User: A tyrosine stands out from one helix of this site, near a cluster of glutamates. The target is a bacterial HepT-like domain-containing protein. How does my 93-residue minibinder meet it?

Target: MDTGRLEILKIDIKRQLEVIQNIYDKIQQRCQNYQNNEERMESLAYQLHNLYCAFEDLMVIVANNFENQIYESPDWHIRLLKRMTEDITNIRPSLFSDECYPLLDELRSFRHWFRHAYSYQIDQEKLGIVLRKSLKLNELYKNDVQRFMDLLCQK

Starting binder: MSKKERKKLEEYYEIESELSGIFTETFEILFRFLENGKSMKDKSLKELKKVMKRNKRLYKRFQKNNGDDEDLAEEFKGISVRQSKYLKKIKKS

Backbone model:
Amino acid sequence: MDTGRLEILKIDIKRQLEVIQNIYDKIQQRCQNYQNNEERMESLAYQLHNLYCAFEDLMVIVANNFENQIYESPDWHIRLLKRMTEDITNIRPSLFSDECYPLLDELRSFRHWFRHAYSYQIDQEKLGIVLRKSLKLNELYKNDVQRFMDLLCQK
Amino acid sequence: MSKKERKKLEEYYEIESELSGIFTETFEILFRFLENGKSMKDKSLKELKKVMKRNKRLYKRFQKNNGDDEDLAEEFKGISVRQSKYLKKIKKS
């Protein structure tokens, strides 16, 4: 990858990290008093859905710079996430660690559930599990992304 | 993959992408209304009705091209139910 493309990629990544952090700010606000309140639970659930959308957009930014086709099958969402935990020899290092993977996969599953629920009551216990995993992810993912960018610069 | 299969997948992704946008717009309209109260009622109803029309057009396109896909059909039902619920909520305020 030439120096110009690498700098554009780093800018795009940094901008997407800001989007992710803005969503985390909203999650922090909405996690304070969501219990036993349908509107607040729905608001929190929506932001958790958005959080995975933003992480997936980050993965698409990376995939578009190193891979020819992302959308090869209807299960592309699952495949993309799995690929981002793999080093692809002579192409790119992994974007996310094995520690981040199960946290991201929980968010992916939650987004899928959220989009398919049409006569739903939000399960407060399930929402709490997803929230806790999203907050753990917030402690980890920035180091993963920084590692990814550092490795690209050494080449 | 055949040319026909590739074209069907491309249409699927365009519909999926546009549906994702409809989800975002629907929730942003609702939460702006909840944050700003009754002063936003008329604007929120107008905006929501626009997004609901867009969803109906997208659903017709989905039925024509990918109508046997149960997963995507469920997503359409999920957003349609929510849109109806939110329209009613905003009208009642």

Model: Every structure and outcome here is a computed prediction, with no binding measurement behind it. That tyrosine is the target's Y46, met by F27, E28 and F31 on binder helix 1, which also reaches the target's loop at Y71 to P74. Binder helix 3 faces target H116 and Y118 and the acidic E39 and E42.

User: What does F31Y do in helix 1?

Model: This candidate ranks far lower than the start. Binder F31 rests against target S43 and Y46, whereas the tyrosine lies against target R30, which loses its salt bridge to binder E35. The added hydroxyl may fit poorly where the plain ring sits.

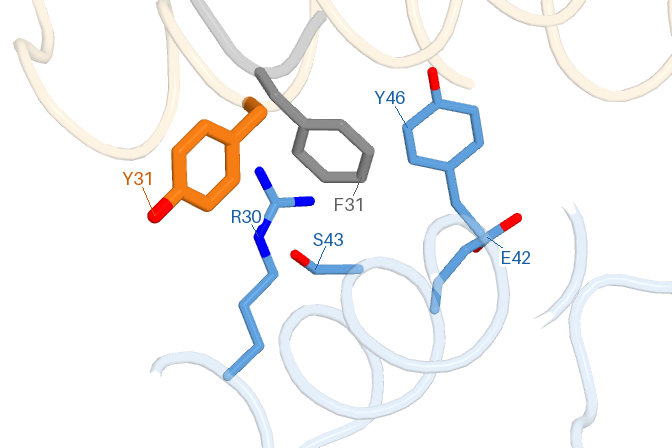
Binder mutation F31Y, with the old side chain gray, the new one orange, and target R30, E42, S43 and Y46 blue. Here and below, any dashes link polar atoms that lie close in one sampled model; a bond that most other predictions lack is treated as absent in the text.

User: And E74G, in helix 3?

Model: It ranks higher and becomes the parent sequence, the base for further mutations. The glutamate lies against target H116 and hydrogen-bonds to Y118, while glycine only grazes target R115 and H116. Those lost contacts do not explain the gain.

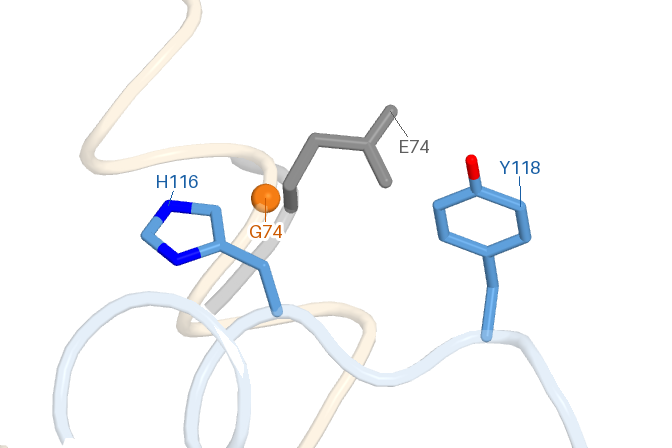
Binder mutation E74G beside target H116 and Y118.

User: What about L34I, E35M and R82E together?

Model: They are predicted to impair binding severely. Binder R82 leans on target F114 and hydrogen-bonds to its backbone. Glutamate instead touches target Y120 and puts a negative charge near target E42. Binder I34 has less contact with target E39 than leucine does, and M35 loses a faint touch on target R30. Charge repulsion is a plausible cause, though no mutation is isolated.

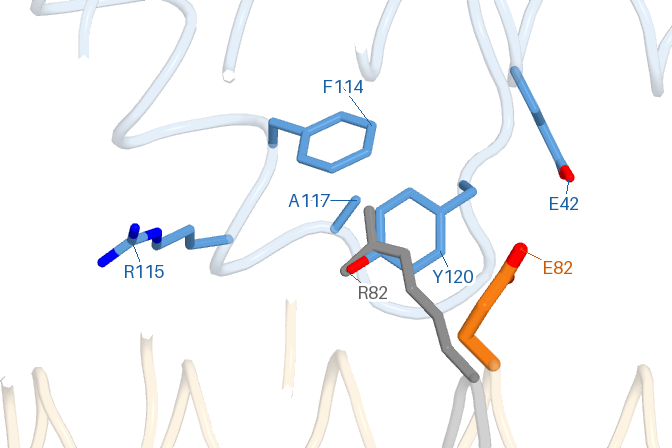
Binder mutation R82E with target E42, F114, R115, A117 and Y120.

User: How do T24N, F27V and S93A fare?

Model: The candidate ranks lower than the parent sequence. Binder F27 spans target E42, Y46 and F114, but valine reaches only Y46. Binder N24 brushes target Y46, as threonine does, plus H49 and N50, and the binder's terminal residue 93 makes no lasting contact either way. The three effects cannot be separated here.

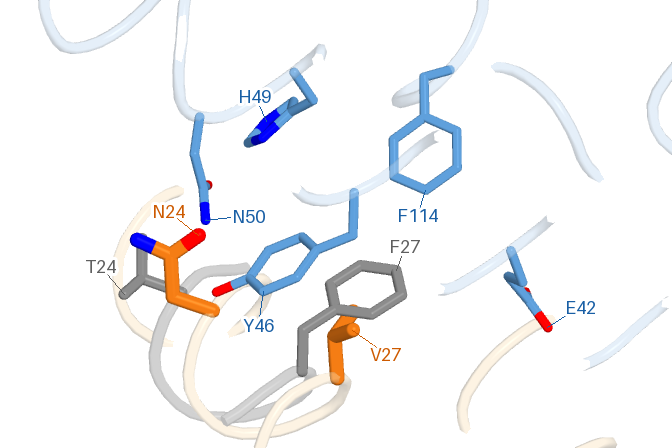
Binder mutations F27V and T24N with target E42, Y46, H49, N50 and F114.

User: And F27V alone?

Model: The ranking is about unchanged, so F27 stays. Valine again keeps only target Y46, but binder F23 picks up target H49 and F114, and binder F31 picks up target E42. These rings may compensate. The previous drop therefore probably involves T24N, which is at the interface, or the combination.

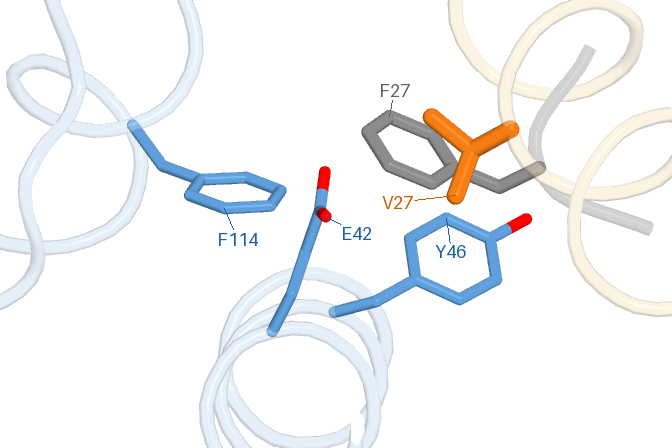
Binder mutation F27V with target E42, Y46 and F114.

User: What happens with L30F?

Model: It ranks level with the parent sequence and is not kept. Leucine has no stable contact, and phenylalanine merely skims target E42, which binder F31 now also meets. The position appears peripheral.

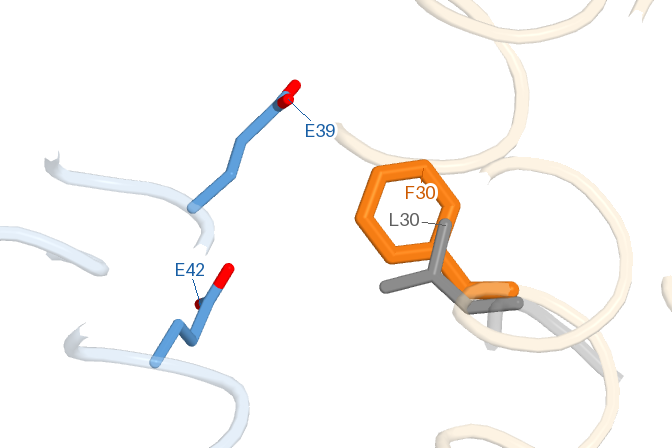
Binder mutation L30F near target E39 and E42.

User: What about L9K, early in helix 1?

Model: That ranks far lower. Binder L9 nestles against target E72 and S73, and lysine trades this for a hydrogen bond to the E72 backbone. A flexible, charged side chain seems a poor substitute for nonpolar contact with this loop, even beside a glutamate.

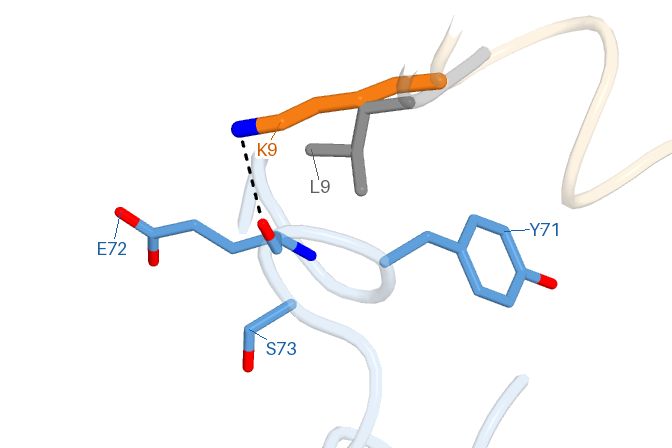
Binder mutation L9K with target Y71, E72 and S73.

User: Suppose L9F, F31L and E75L come together?

Model: The set is predicted to impair binding. Binder F9 extends the leucine's contacts to target Y71, P74 and W76. However, binder L31 keeps target Y46 without S43, and binder L75 stays against target R115 and H116 without the salt bridge to R115. Binder D71 also loses its hydrogen bond to target H112. Any of the mutations could be responsible.

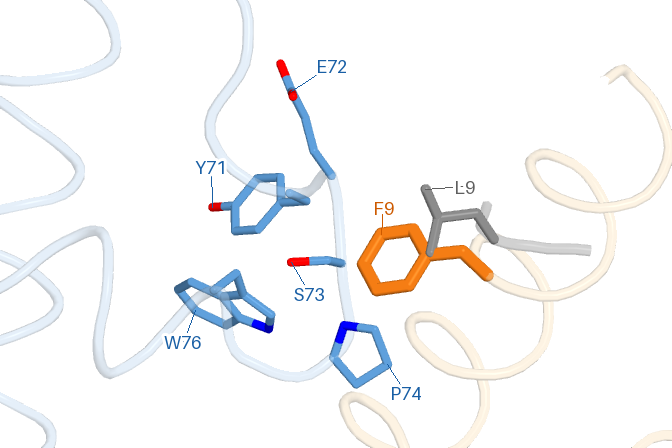
Binder mutation L9F with target Y71, E72, S73, P74 and W76.

User: How about Y13H, L30F and V81K?

Model: This candidate ranks higher, and all three join E74G in the parent sequence. Like the tyrosine, binder H13 contacts target Y71 and W76 and bonds to the Y71 backbone, though it loses the bond to target S73. Binder F30 grazes target E39. Where V81 hardly reaches target Y120, K81 lies along target Y118, as a long lysine chain can against a ring. Binder F23 also gains target H49 and F114. L30F alone is neutral, so the other mutations or the combination probably matter.

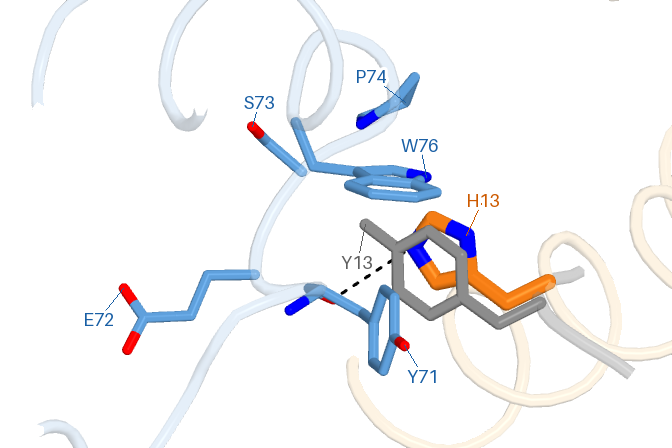
Binder mutation Y13H with target Y71, E72, S73, P74 and W76.

User: What does F23D do in the middle of helix 1?

Model: Predicted binding is greatly impaired. Binder F23 sits among target H49, F114 and R115, while aspartate leaves them and only brushes target Y46. Helix 3 suffers too: binder K77 and K81 no longer lie on target Y118, and binder R82 loses its salt bridge to target E42. A short, charged group presumably cannot fill this largely aromatic patch.

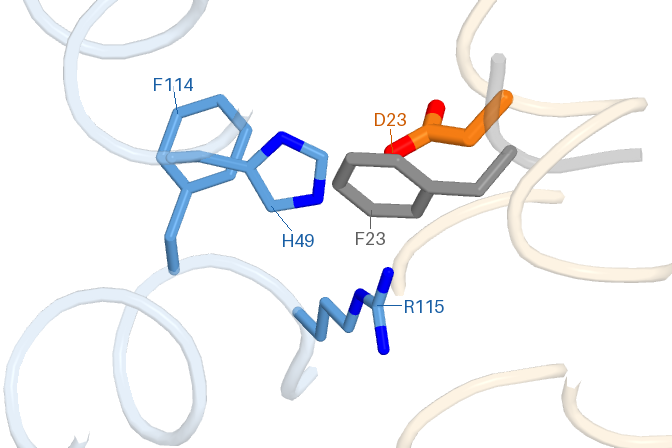
Binder mutation F23D with target H49, F114 and R115.

User: And E75L by itself?

Model: It ranks lower. Both side chains lie against target R115 and H116, and E75 has no salt bridge in this parent sequence, so the contacts offer little explanation. A negative charge may simply suit the neighboring arginine better.

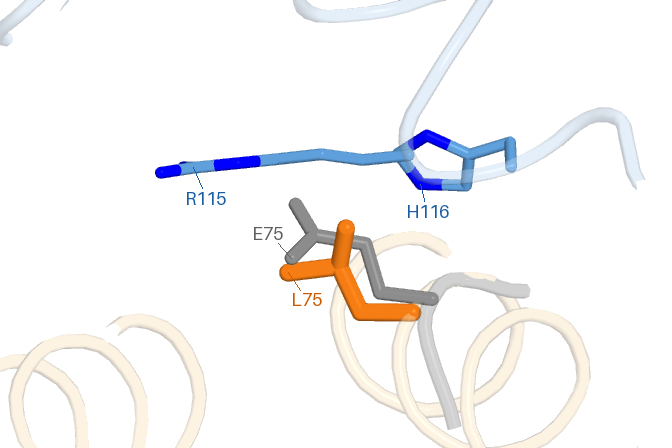
Binder mutation E75L beside target R115 and H116.

User: What comes of M1I, E16F and F23L?

Model: Together they rank far lower. Binder E16 hydrogen-bonds to target W76 and H77, which phenylalanine cannot do, and F16 rests on target H77 and R115 instead. Binder L23 keeps target H49 and R115 but loses F114, and binder Y12 comes off target P74. Binder residue 1 only skims target E72 in either form. The changes at 16 and 23 are the likelier causes, in unknown proportion.

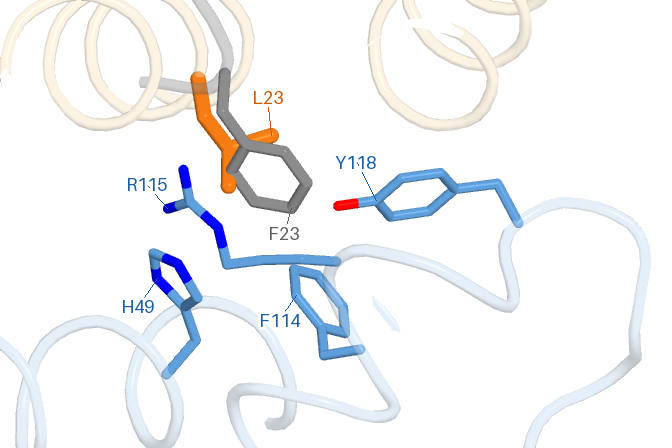
Binder mutation F23L with target H49, F114, R115 and Y118.

User: What about H13Y, K81V and Y86F?

Model: Predicted binding is essentially unchanged, and the parent sequence stays. Binder Y13 still touches target Y71 and W76, without the backbone bond, and V81 keeps contact with target Y118. Binder F86 gives up the hydrogen bond to target E42 but rests against it and Y120. Two mutations from the earlier gain are reversed here, so neither looks essential, at least alongside Y86F.

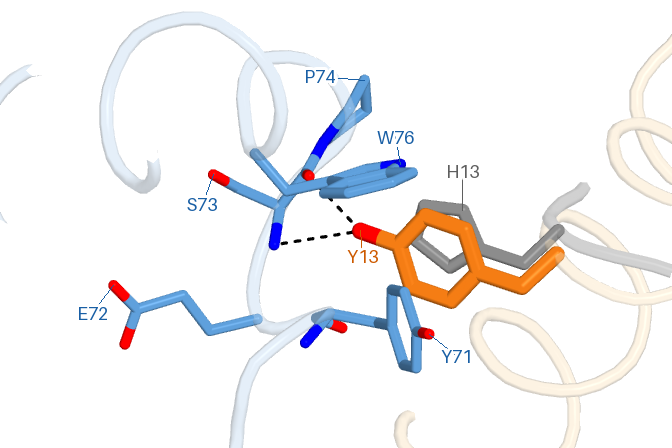
Binder mutation H13Y with target Y71, E72, S73, P74 and W76.

User: And F30Y, L34K and K85A?

Model: This candidate ranks about the same and is not carried forward. Alanine removes the salt bridges from binder K85 to target E38 and E42. Binder K34 turns the leucine's contact with target E39 into a salt bridge, while binder K89 loses its own bridge there. Binder Y30 remains marginal. The new charge pairing may offset those lost.

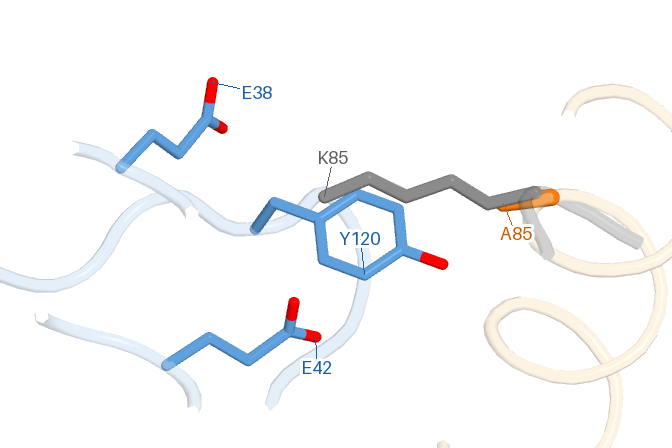
Binder mutation K85A with target E38, E42 and Y120.

User: How do F27Y, E75Q and R82Y do?

Model: They are predicted to impair binding sharply. Binder Y82 retains the arginine's bond to the backbone of target F114, but loses the salt bridge to target E42 and the bond to the A117 backbone. Binder Y27 and Q75 keep their predecessors' partners, yet binder F23 slips off target H49 and F114, and binder K77 off target Y118. Both candidates that replace R82 fall far, which suggests it matters, though each carries other mutations.

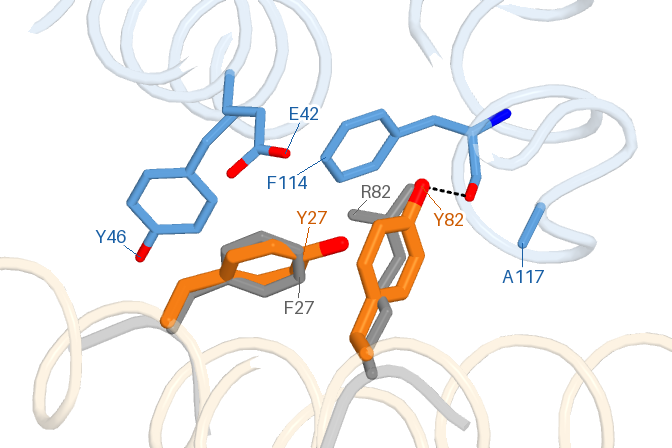
Binder mutations R82Y and F27Y with target E42, Y46, F114 and A117.

User: What does H13L do?

Model: It leaves the ranking about where it is, so H13 stays. Leucine still touches target Y71 but loses the backbone bond and the contact with target W76. Those interactions appear dispensable at this position.

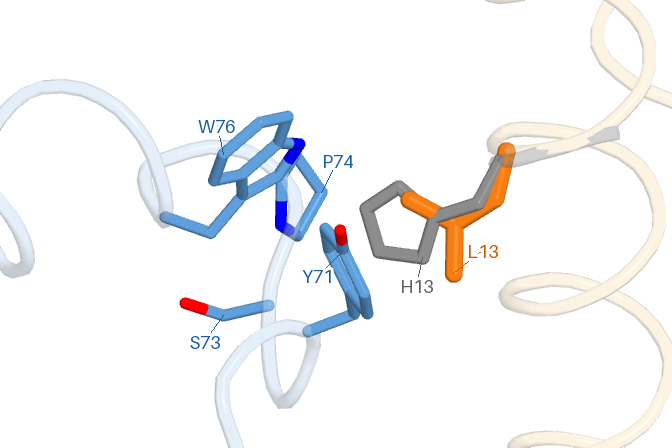
Binder mutation H13L with target Y71, S73, P74 and W76.

User: Which candidate is best overall?

Model: The one carrying Y13H, L30F, E74G and V81K. It ranks far higher than the start, and its interface is predicted with confidence.

Final binder: MSKKERKKLEEYHEIESELSGIFTETFEIFFRFLENGKSMKDKSLKELKKVMKRNKRLYKRFQKNNGDDEDLAGEFKGISKRQSKYLKKIKKS

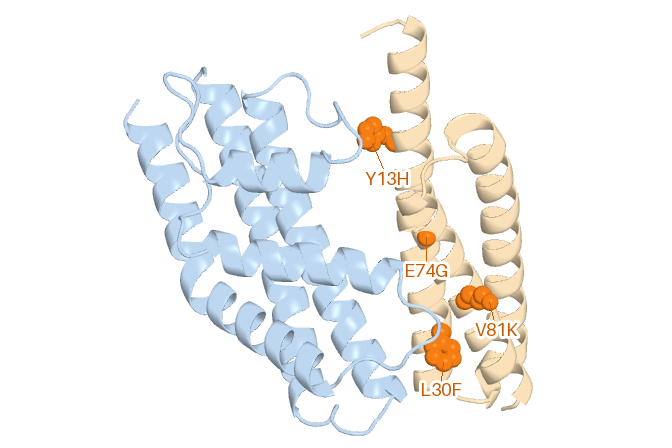
The final complex, with the target pale blue, the binder pale orange, and side chains that differ from the start as orange spheres.

User: So what does this target want from a binder?

Model: On helix 1, the predictions favor nonpolar side chains: L9 against the target's E72 to P74 loop, F23 among target H49, F114 and R115, and F31 against target S43 and Y46. Single mutations support each. With less certainty, they favor binder E16 as a hydrogen-bond partner for target W76 and H77.

On helix 3, they favor complementary charge: E75 beside target R115 and, judging from combined mutations, R82 linking target E42 to the backbone of F114 and A117. Glycine is preferred to glutamate at binder position 74, while positions 13, 27 and 30 tolerate some variation.

The predictions argue against lysine at binder position 9, aspartate at 23, tyrosine at 31 and leucine at 75, and probably against losing the arginine at 82.